# A nanobody against an IrrE-like protein

A tyrosine on the target's first helix marks this site, with a leucine, an arginine and a histidine along the same helix and loops nearby. The target is an IrrE N-terminal-like domain-containing protein from Anaerotruncus colihominis, and the binder is a nanobody. All structures and effects on binding described here are computed judgments of a modelled interface, not measurements.

Target sequence: MNKALSLYRELHEAGVSCFSWTLGSEKAATIELKGAYALFVDFDNITSAAEEAAVIAHEYGHIATGTTHRVCSPYDLVERHEHRANKWAIEKLLPRDELYALYADGLTQPWEIAEHAALPEDFVRRAMAYYHDQDAARL

Starting nanobody: QVQLVESGGGLVQPGGSLRLSCAASRSISILYEVGWYRQAPGKERESVASHLSKFDIDYADSVKGRFTISRDNAKNTVYLQMNSLKPEDTAVYYCTTFALSTFEYSWGQGTQVTVSS

In silico complex, binder last:
Amino acid sequence: MNKALSLYRELHEAGVSCFSWTLGSEKAATIELKGAYALFVDFDNITSAAEEAAVIAHEYGHIATGTTHRVCSPYDLVERHEHRANKWAIEKLLPRDELYALYADGLTQPWEIAEHAALPEDFVRRAMAYYHDQDAARL
Amino acid sequence: QVQLVESGGGLVQPGGSLRLSCAASRSISILYEVGWYRQAPGKERESVASHLSKFDIDYADSVKGRFTISRDNAKNTVYLQMNSLKPEDTAVYYCTTFALSTFEYSWGQGTQVTVSS
Repeated sequence: MNKALSLYRELHEAGVSCFSWTLGSEKAATIELKGAYALFVDFDNITSAAEEAAVIAHEYGHIATGTTHRVCSPYDLVERHEHRANKWAIEKLLPRDELYALYADGLTQPWEIAEHAALPEDFVRRAMAYYHDQDAARL
Repeated sequence: QVQLVESGGGLVQPGGSLRLSCAASRSISILYEVGWYRQAPGKERESVASHLSKFDIDYADSVKGRFTISRDNAKNTVYLQMNSLKPEDTAVYYCTTFALSTFEYSWGQGTQVTVSS
């Protein structure tokens, strides 16, 4: 299953318009104007299907959590919005139960999990760290 | 719906080449997947080539190394370069697209390719 295509379907059903656009060094951006959302993707800056899925899930996370950025947003608010979008993307693309099932199957290295899940290794490392920190906080 | 018009079919000798074109009513840059299918008389329609996003290009085993799918965004056109044609390549060839804006597949009317002596 193409993970990115599933995300595009959900965005389409939610009324989000998706466009190809040149974004300089950025891979994607979400714009909110007058209560409407548009997602812009620079496919020249995306290097794999795995990366596409991670990038789109991050942007979808901004829409889902209401944390789209404005030009004049304070830096501290922007960081909190990025954290919320990252959390959402992690839970969407690599749910806790799925990750822990992979551990039980003997896949414990980020590269092994990344290959199996068709996700970027850096994304998997962030997910592992996120759930580890979350587990530590549940005491 | 995206409107698709194929051209470039015709009669060609074995070993020859043809270049099929597919003009799209919308910019190819918003088309997530572009592809070519073919249907020979008495056979099921089969995928020939697909170009999913910019990352995945897939070909039917029977055409690998001989056919190349490509696109030209400036001309809003999808191509199928067919080299080393064989009689078994004789079929009606259909252009297909999947657009993120409509989330639907669109099909052209088809163009006939005939490979014979």

Residues are numbered sequentially along each chain, without an antibody numbering scheme. Each step mutates the working design, the best nanobody so far, and is compared with it.

## The helical face, seen from CDR1 and CDR3

Step 1. What happens on changing serine 29 to glycine, tyrosine 32 to glycine and leucine 52 to methionine?

Result: Predicted affinity falls. In the starting design, Tyr32 of CDR1 lies against target Leu5, Tyr8 and Glu52 and hydrogen-bonds to that glutamate, while binder Ser29 and Leu52 only graze the target. The variant cannot be placed reliably. Losing the tyrosine is the likeliest cause, though it is not tested alone here.

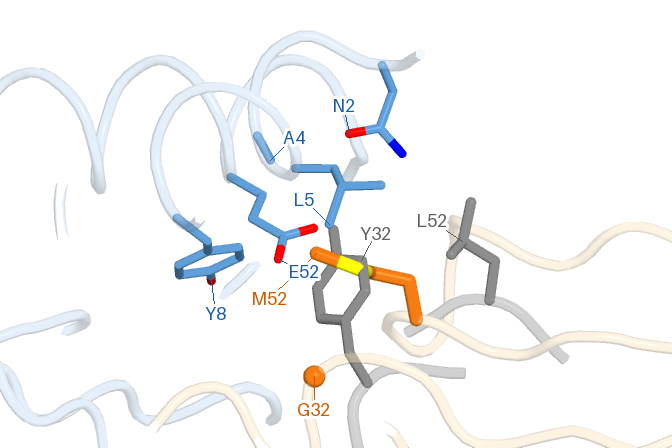
Tyrosine 32 to glycine and leucine 52 to methionine near target Asn2, Leu5, Tyr8 and Glu52, with old side chains gray, new ones orange and target residues blue. Dashes in these pictures mark polar contacts in a single prediction; the text follows the consensus of the predictions, so the two can differ.

Step 2. How does the design respond to aspartate 56 to glutamate with phenylalanine 103 to isoleucine?

Result: The pair is predicted to impair binding. Phe103 of CDR3 covers target Leu5, Tyr8, Arg9 and His12, whereas Asp56 just brushes target Ala49. The new pose is uncertain, but a branched isoleucine may cover this helix less well than a flat ring.

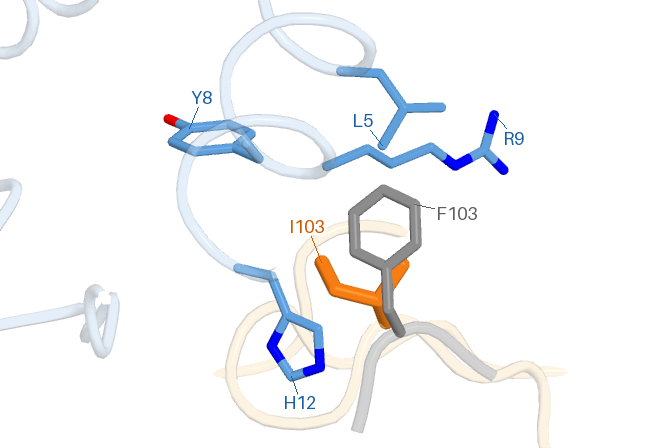
Phenylalanine 103 to isoleucine beside target Leu5, Tyr8, Arg9 and His12.

## CDR2 and the neighbouring aromatic patch

Step 3. What follows from phenylalanine 55 to serine?

Result: This mutation is predicted to be deleterious. Phe55 of CDR2 rests on the target loop of Ile46, Thr47 and Ser48. No dependable pose emerges with serine, which is probably too small to replace that packing.

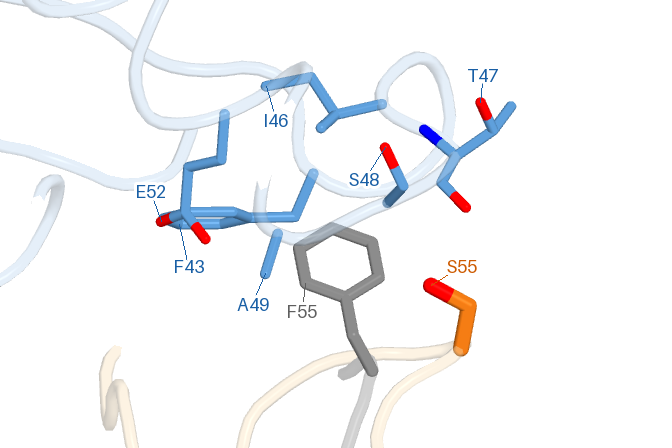
Phenylalanine 55 to serine beside target Ile46, Thr47 and Ser48.

Step 4. What about tyrosine 32 to tryptophan, phenylalanine 98 to tyrosine and leucine 100 to glutamate?

Result: Together they are predicted to diminish binding. Binder Tyr32 and Phe98 both touch target Leu5, and binder Tyr32 and Leu100 both touch target Tyr8. The variant's contacts are unresolved. Larger rings might crowd this patch, or a charge might suit it poorly.

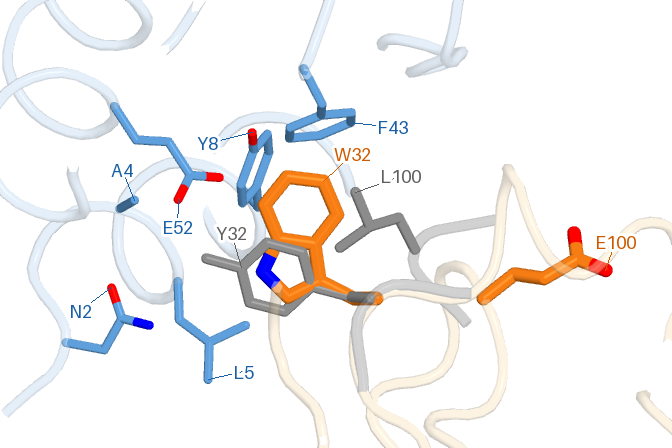
Tyrosine 32 to tryptophan and leucine 100 to glutamate, laid onto the earlier pose near target Leu5, Tyr8 and Glu52.

Step 5. What does serine 53 to lysine do?

Result: It is predicted to be neutral, so it is not kept. Ser53 has no lasting contact, while the longer lysine reaches target Phe43. Binder Phe55 meanwhile trades target Thr47 for Ala49. An added contact need not bring a net gain.

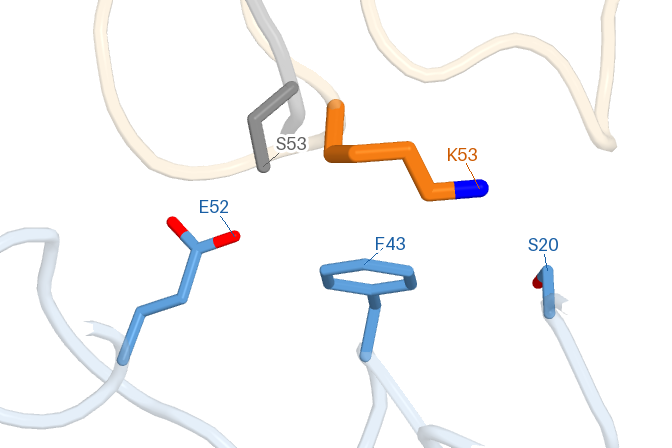
Serine 53 to lysine near target Ser20, Phe43 and Glu52.

Step 6. And if serine 53 to lysine comes with leucine 52 to phenylalanine and phenylalanine 55 to tyrosine?

Result: Predicted affinity rises, and all three mutations enter the working design. Tyr55 keeps the packing on target Ile46, Thr47 and Ser48, adds Ala49 and hydrogen-bonds to target Glu52. Lys53 meets target Phe43, and Phe52, like the leucine before it, only skims target Asn2. In CDR3, Leu100 gains target Phe43 and Ser101 gains target Phe19. The new hydroxyl is a plausible contributor, but its effect is not isolated.

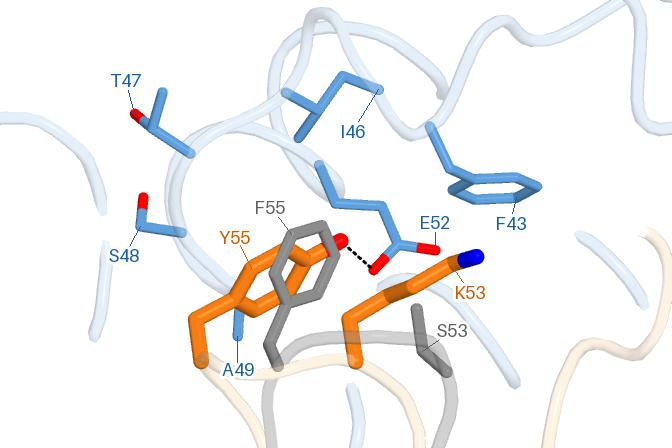
Phenylalanine 55 to tyrosine and serine 53 to lysine near target Phe43, Ile46, Ala49 and Glu52.

Step 7. What comes of lysine 53 to serine, tyrosine 55 to phenylalanine and alanine 99 to serine?

Result: The set is predicted to impair binding. It removes the lysine that lies on target Phe43 and the hydroxyl that bonds to target Glu52, while binder Ala99 has no regular contact to lose. With no trustworthy new pose, this only suggests that the CDR2 reversions matter.

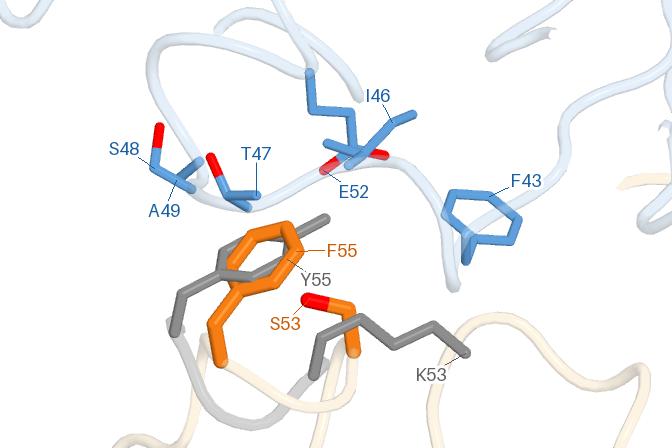
Tyrosine 55 to phenylalanine and lysine 53 to serine near target Phe43, Ile46 and Glu52.

Step 8. How do tyrosine 55 to arginine and leucine 100 to glutamate fare?

Result: Predicted affinity falls steeply. Binder Tyr55 covers the target's Ile46 loop, and binder Leu100 sits against target Tyr8, Cys18 and Phe43. The variant finds no clear placement. Arginine could in principle pair with target Glu52, but both mutations put charge where uncharged side chains pack, which is probably costly.

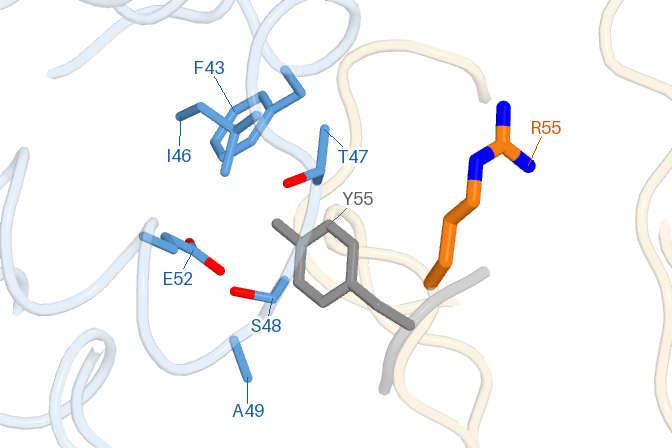
Tyrosine 55 to arginine, laid onto the earlier pose near target Ile46, Ser48 and Glu52.

Step 9. What is the effect of tyrosine 55 to threonine, serine 101 to aspartate and phenylalanine 103 to glutamate?

Result: They are predicted to be strongly deleterious. The binder loses its ring on the target's Ile46 loop and its ring on target Tyr8, Arg9 and His12. An acid also replaces the serine beside target Phe19. The pose is unresolved, and the cost cannot be divided among the mutations.

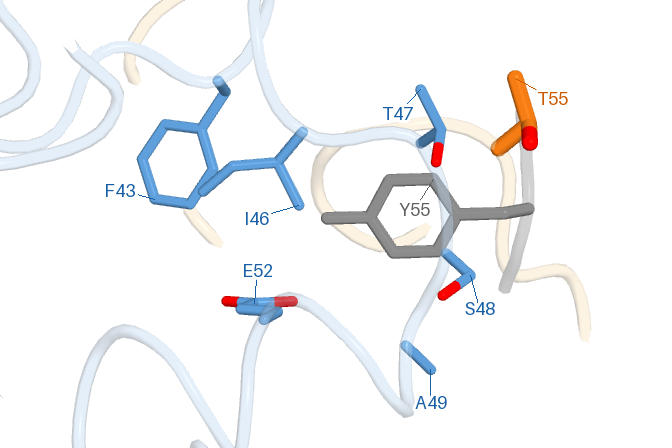
Tyrosine 55 to threonine, laid onto the earlier pose near target Ile46, Ser48 and Glu52.

## The centre of the site and the target's N-terminus

Step 10. What happens with serine 29 to tyrosine and tyrosine 32 to lysine?

Result: The pair is predicted to diminish binding. Binder Tyr32 now hydrogen-bonds to target Asn2 and Glu52 and nestles against target Tyr8 and Phe43, while Ser29 hardly reaches target Ser20. The new arrangement is uncertain. Lysine complements a glutamate in charge, but may be a poor substitute for a ring among aromatic neighbours.

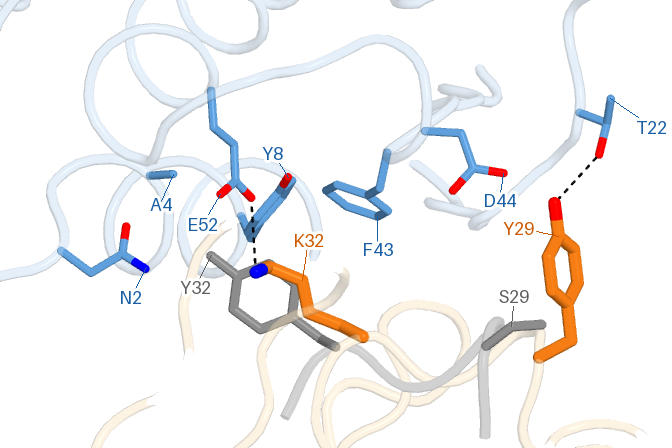
Tyrosine 32 to lysine and serine 29 to tyrosine near target Asn2, Tyr8, Thr22, Phe43 and Glu52.

Step 11. Does aspartate 58 to glutamate make a difference?

Result: Predicted affinity is about the same, and the mutation is set aside. Neither acid holds a steady contact with the target from this CDR2 position, which fits the lack of effect.

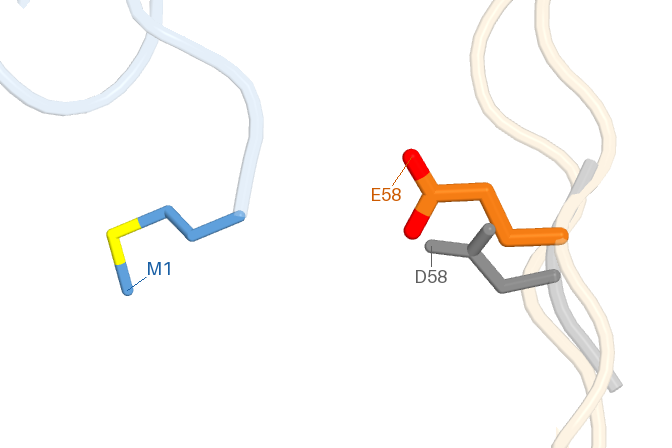
Aspartate 58 to glutamate near target Met1.

Step 12. What about phenylalanine 98 to valine?

Result: It is predicted to impair binding. Binder Phe98 has only a glancing contact with target Leu5 at this stage, and the variant has no reliable pose, so contacts explain little. The ring may help support CDR3.

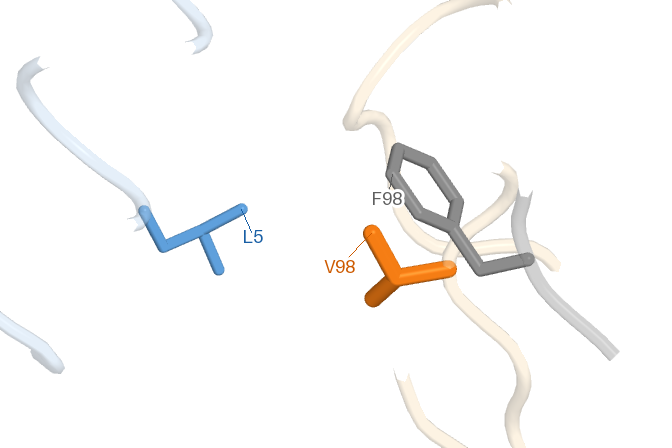
Phenylalanine 98 to valine beside target Leu5.

Step 13. How does aspartate 56 to asparagine fare?

Result: It is predicted to boost binding and is carried forward. Asp56 hydrogen-bonds to target Asn2, whereas Asn56 settles against target Ala49, and binder Phe52 now packs on Asn2. Removing a negative charge near the helix bearing target Glu52 may outweigh the lost bond.

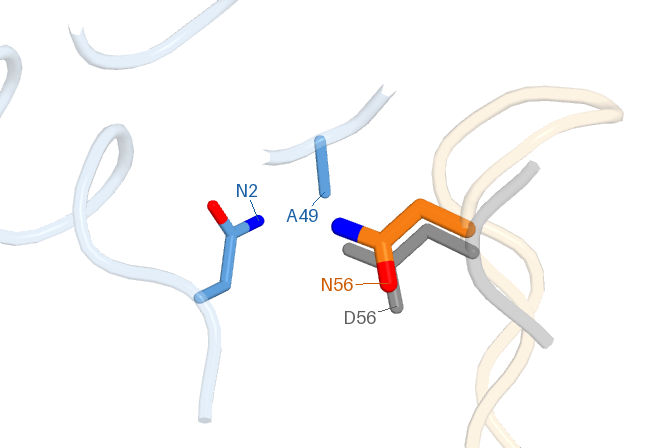
Aspartate 56 to asparagine near target Asn2 and Ala49.

Step 14. What follows from aspartate 58 to glutamate together with serine 101 to proline?

Result: The pair is predicted to be beneficial, and both mutations are kept. Glu58 now lies on target Met1 and hydrogen-bonds to the backbone of target Asn2. Pro101 retains the packing on target Phe19 but loses serine's backbone hydrogen bond to target Cys18. Proline may stiffen CDR3 usefully. However, the neutral prediction for Glu58 in step 11 comes from an earlier design, so either mutation could contribute here.

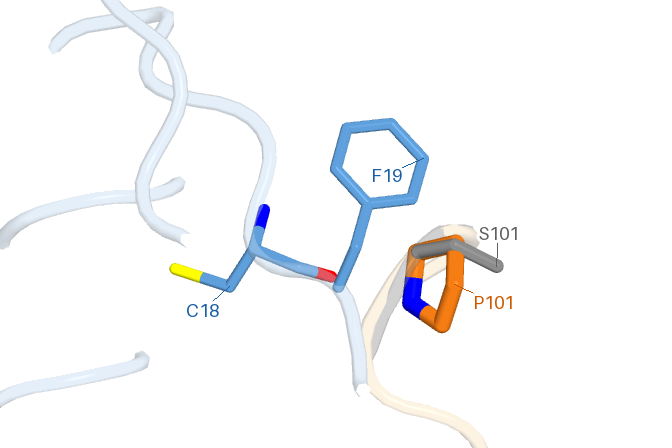
Serine 101 to proline beside target Cys18 and Phe19.

## CDR1 and CDR3 around the aromatic patch

Step 15. What does tyrosine 32 to proline do?

Result: It is predicted to diminish binding severely, and no convincing pose is found. Proline cannot reproduce the tyrosine's hydrogen bonds to target Asn2 and Glu52, offers less surface to target Tyr8 and Phe43, and may also distort CDR1.

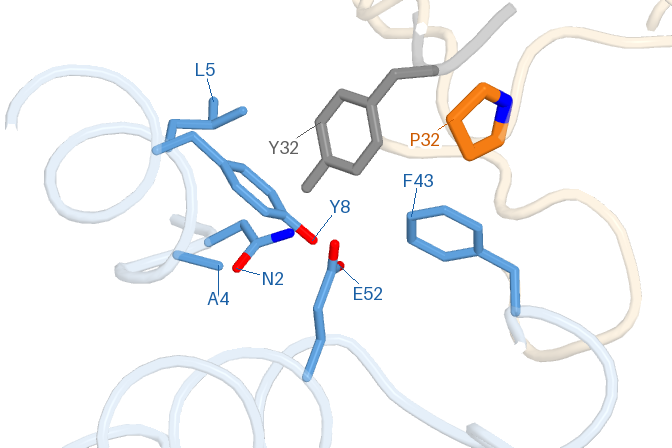
Tyrosine 32 to proline near target Asn2, Tyr8, Phe43 and Glu52.

Step 16. What comes of leucine 31 to phenylalanine?

Result: This mutation is predicted to improve binding and joins the working design. Neither side chain stays in touch with the target, so contacts do not explain the gain. An indirect effect on the shape of CDR1 is possible.

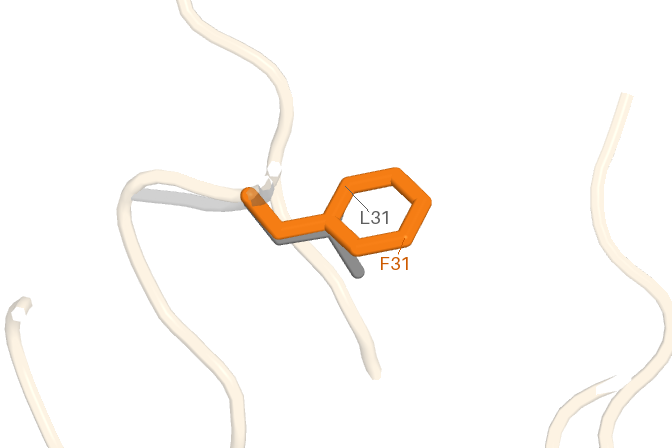
Leucine 31 to phenylalanine, with no target residue close enough to be drawn.

Step 17. How does the design respond to leucine 100 to tyrosine?

Result: Predicted affinity falls sharply. Leu100 fits against target Tyr8, Cys18 and Phe43, while Tyr100 keeps Tyr8 and Cys18 but loses Phe43. The longer, rigid ring seems to suit this hydrophobic space less well.

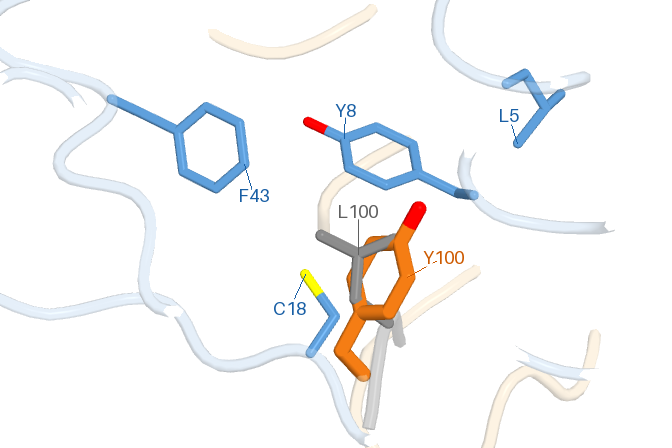
Leucine 100 to tyrosine near target Leu5, Tyr8, Cys18 and Phe43.

## What the target wants from a binder

The best design is the one from step 16, carrying Phe31, Phe52, Lys53, Tyr55, Asn56, Glu58 and Pro101. Its interface is modelled confidently, and its predicted binding is far better than that of the start.

Final nanobody: QVQLVESGGGLVQPGGSLRLSCAASRSISIFYEVGWYRQAPGKERESVASHFKKYNIEYADSVKGRFTISRDNAKNTVYLQMNSLKPEDTAVYYCTTFALPTFEYSWGQGTQVTVSS

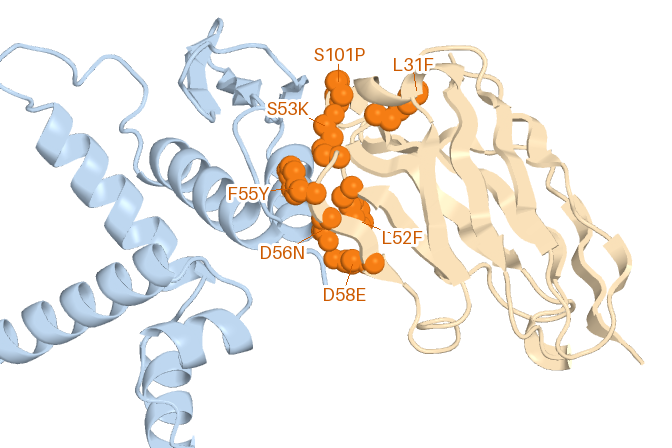
The final complex, with the target pale blue, the binder pale orange and side chains that differ from the start as orange spheres.

At the centre, the predictions favor tyrosines at binder positions 32 and 55, each combining ring packing with a hydrogen bond to target Glu52. In CDR3 they favor a medium-sized aliphatic leucine at 100 against target Tyr8, Cys18 and Phe43, and phenylalanines at 98 and 103 along the target's first helix.

Around the edge, they favor uncharged Asn56 by target Ala49 and, away from direct contact, Phe31. Binder Phe52 and Glu58 at the target's N-terminus, Lys53 on target Phe43 and Pro101 on target Phe19 belong to favorable combinations, without individual credit. Binder Lys54 forms a salt bridge with target Asp44, though no step tests it.

The predictions argue against giving up the rings at binder positions 32, 55, 98 and 103, and against tyrosine in place of Leu100. Charged residues at 32, 55, 100 or 103 also appear best avoided, although they are tested only alongside other mutations.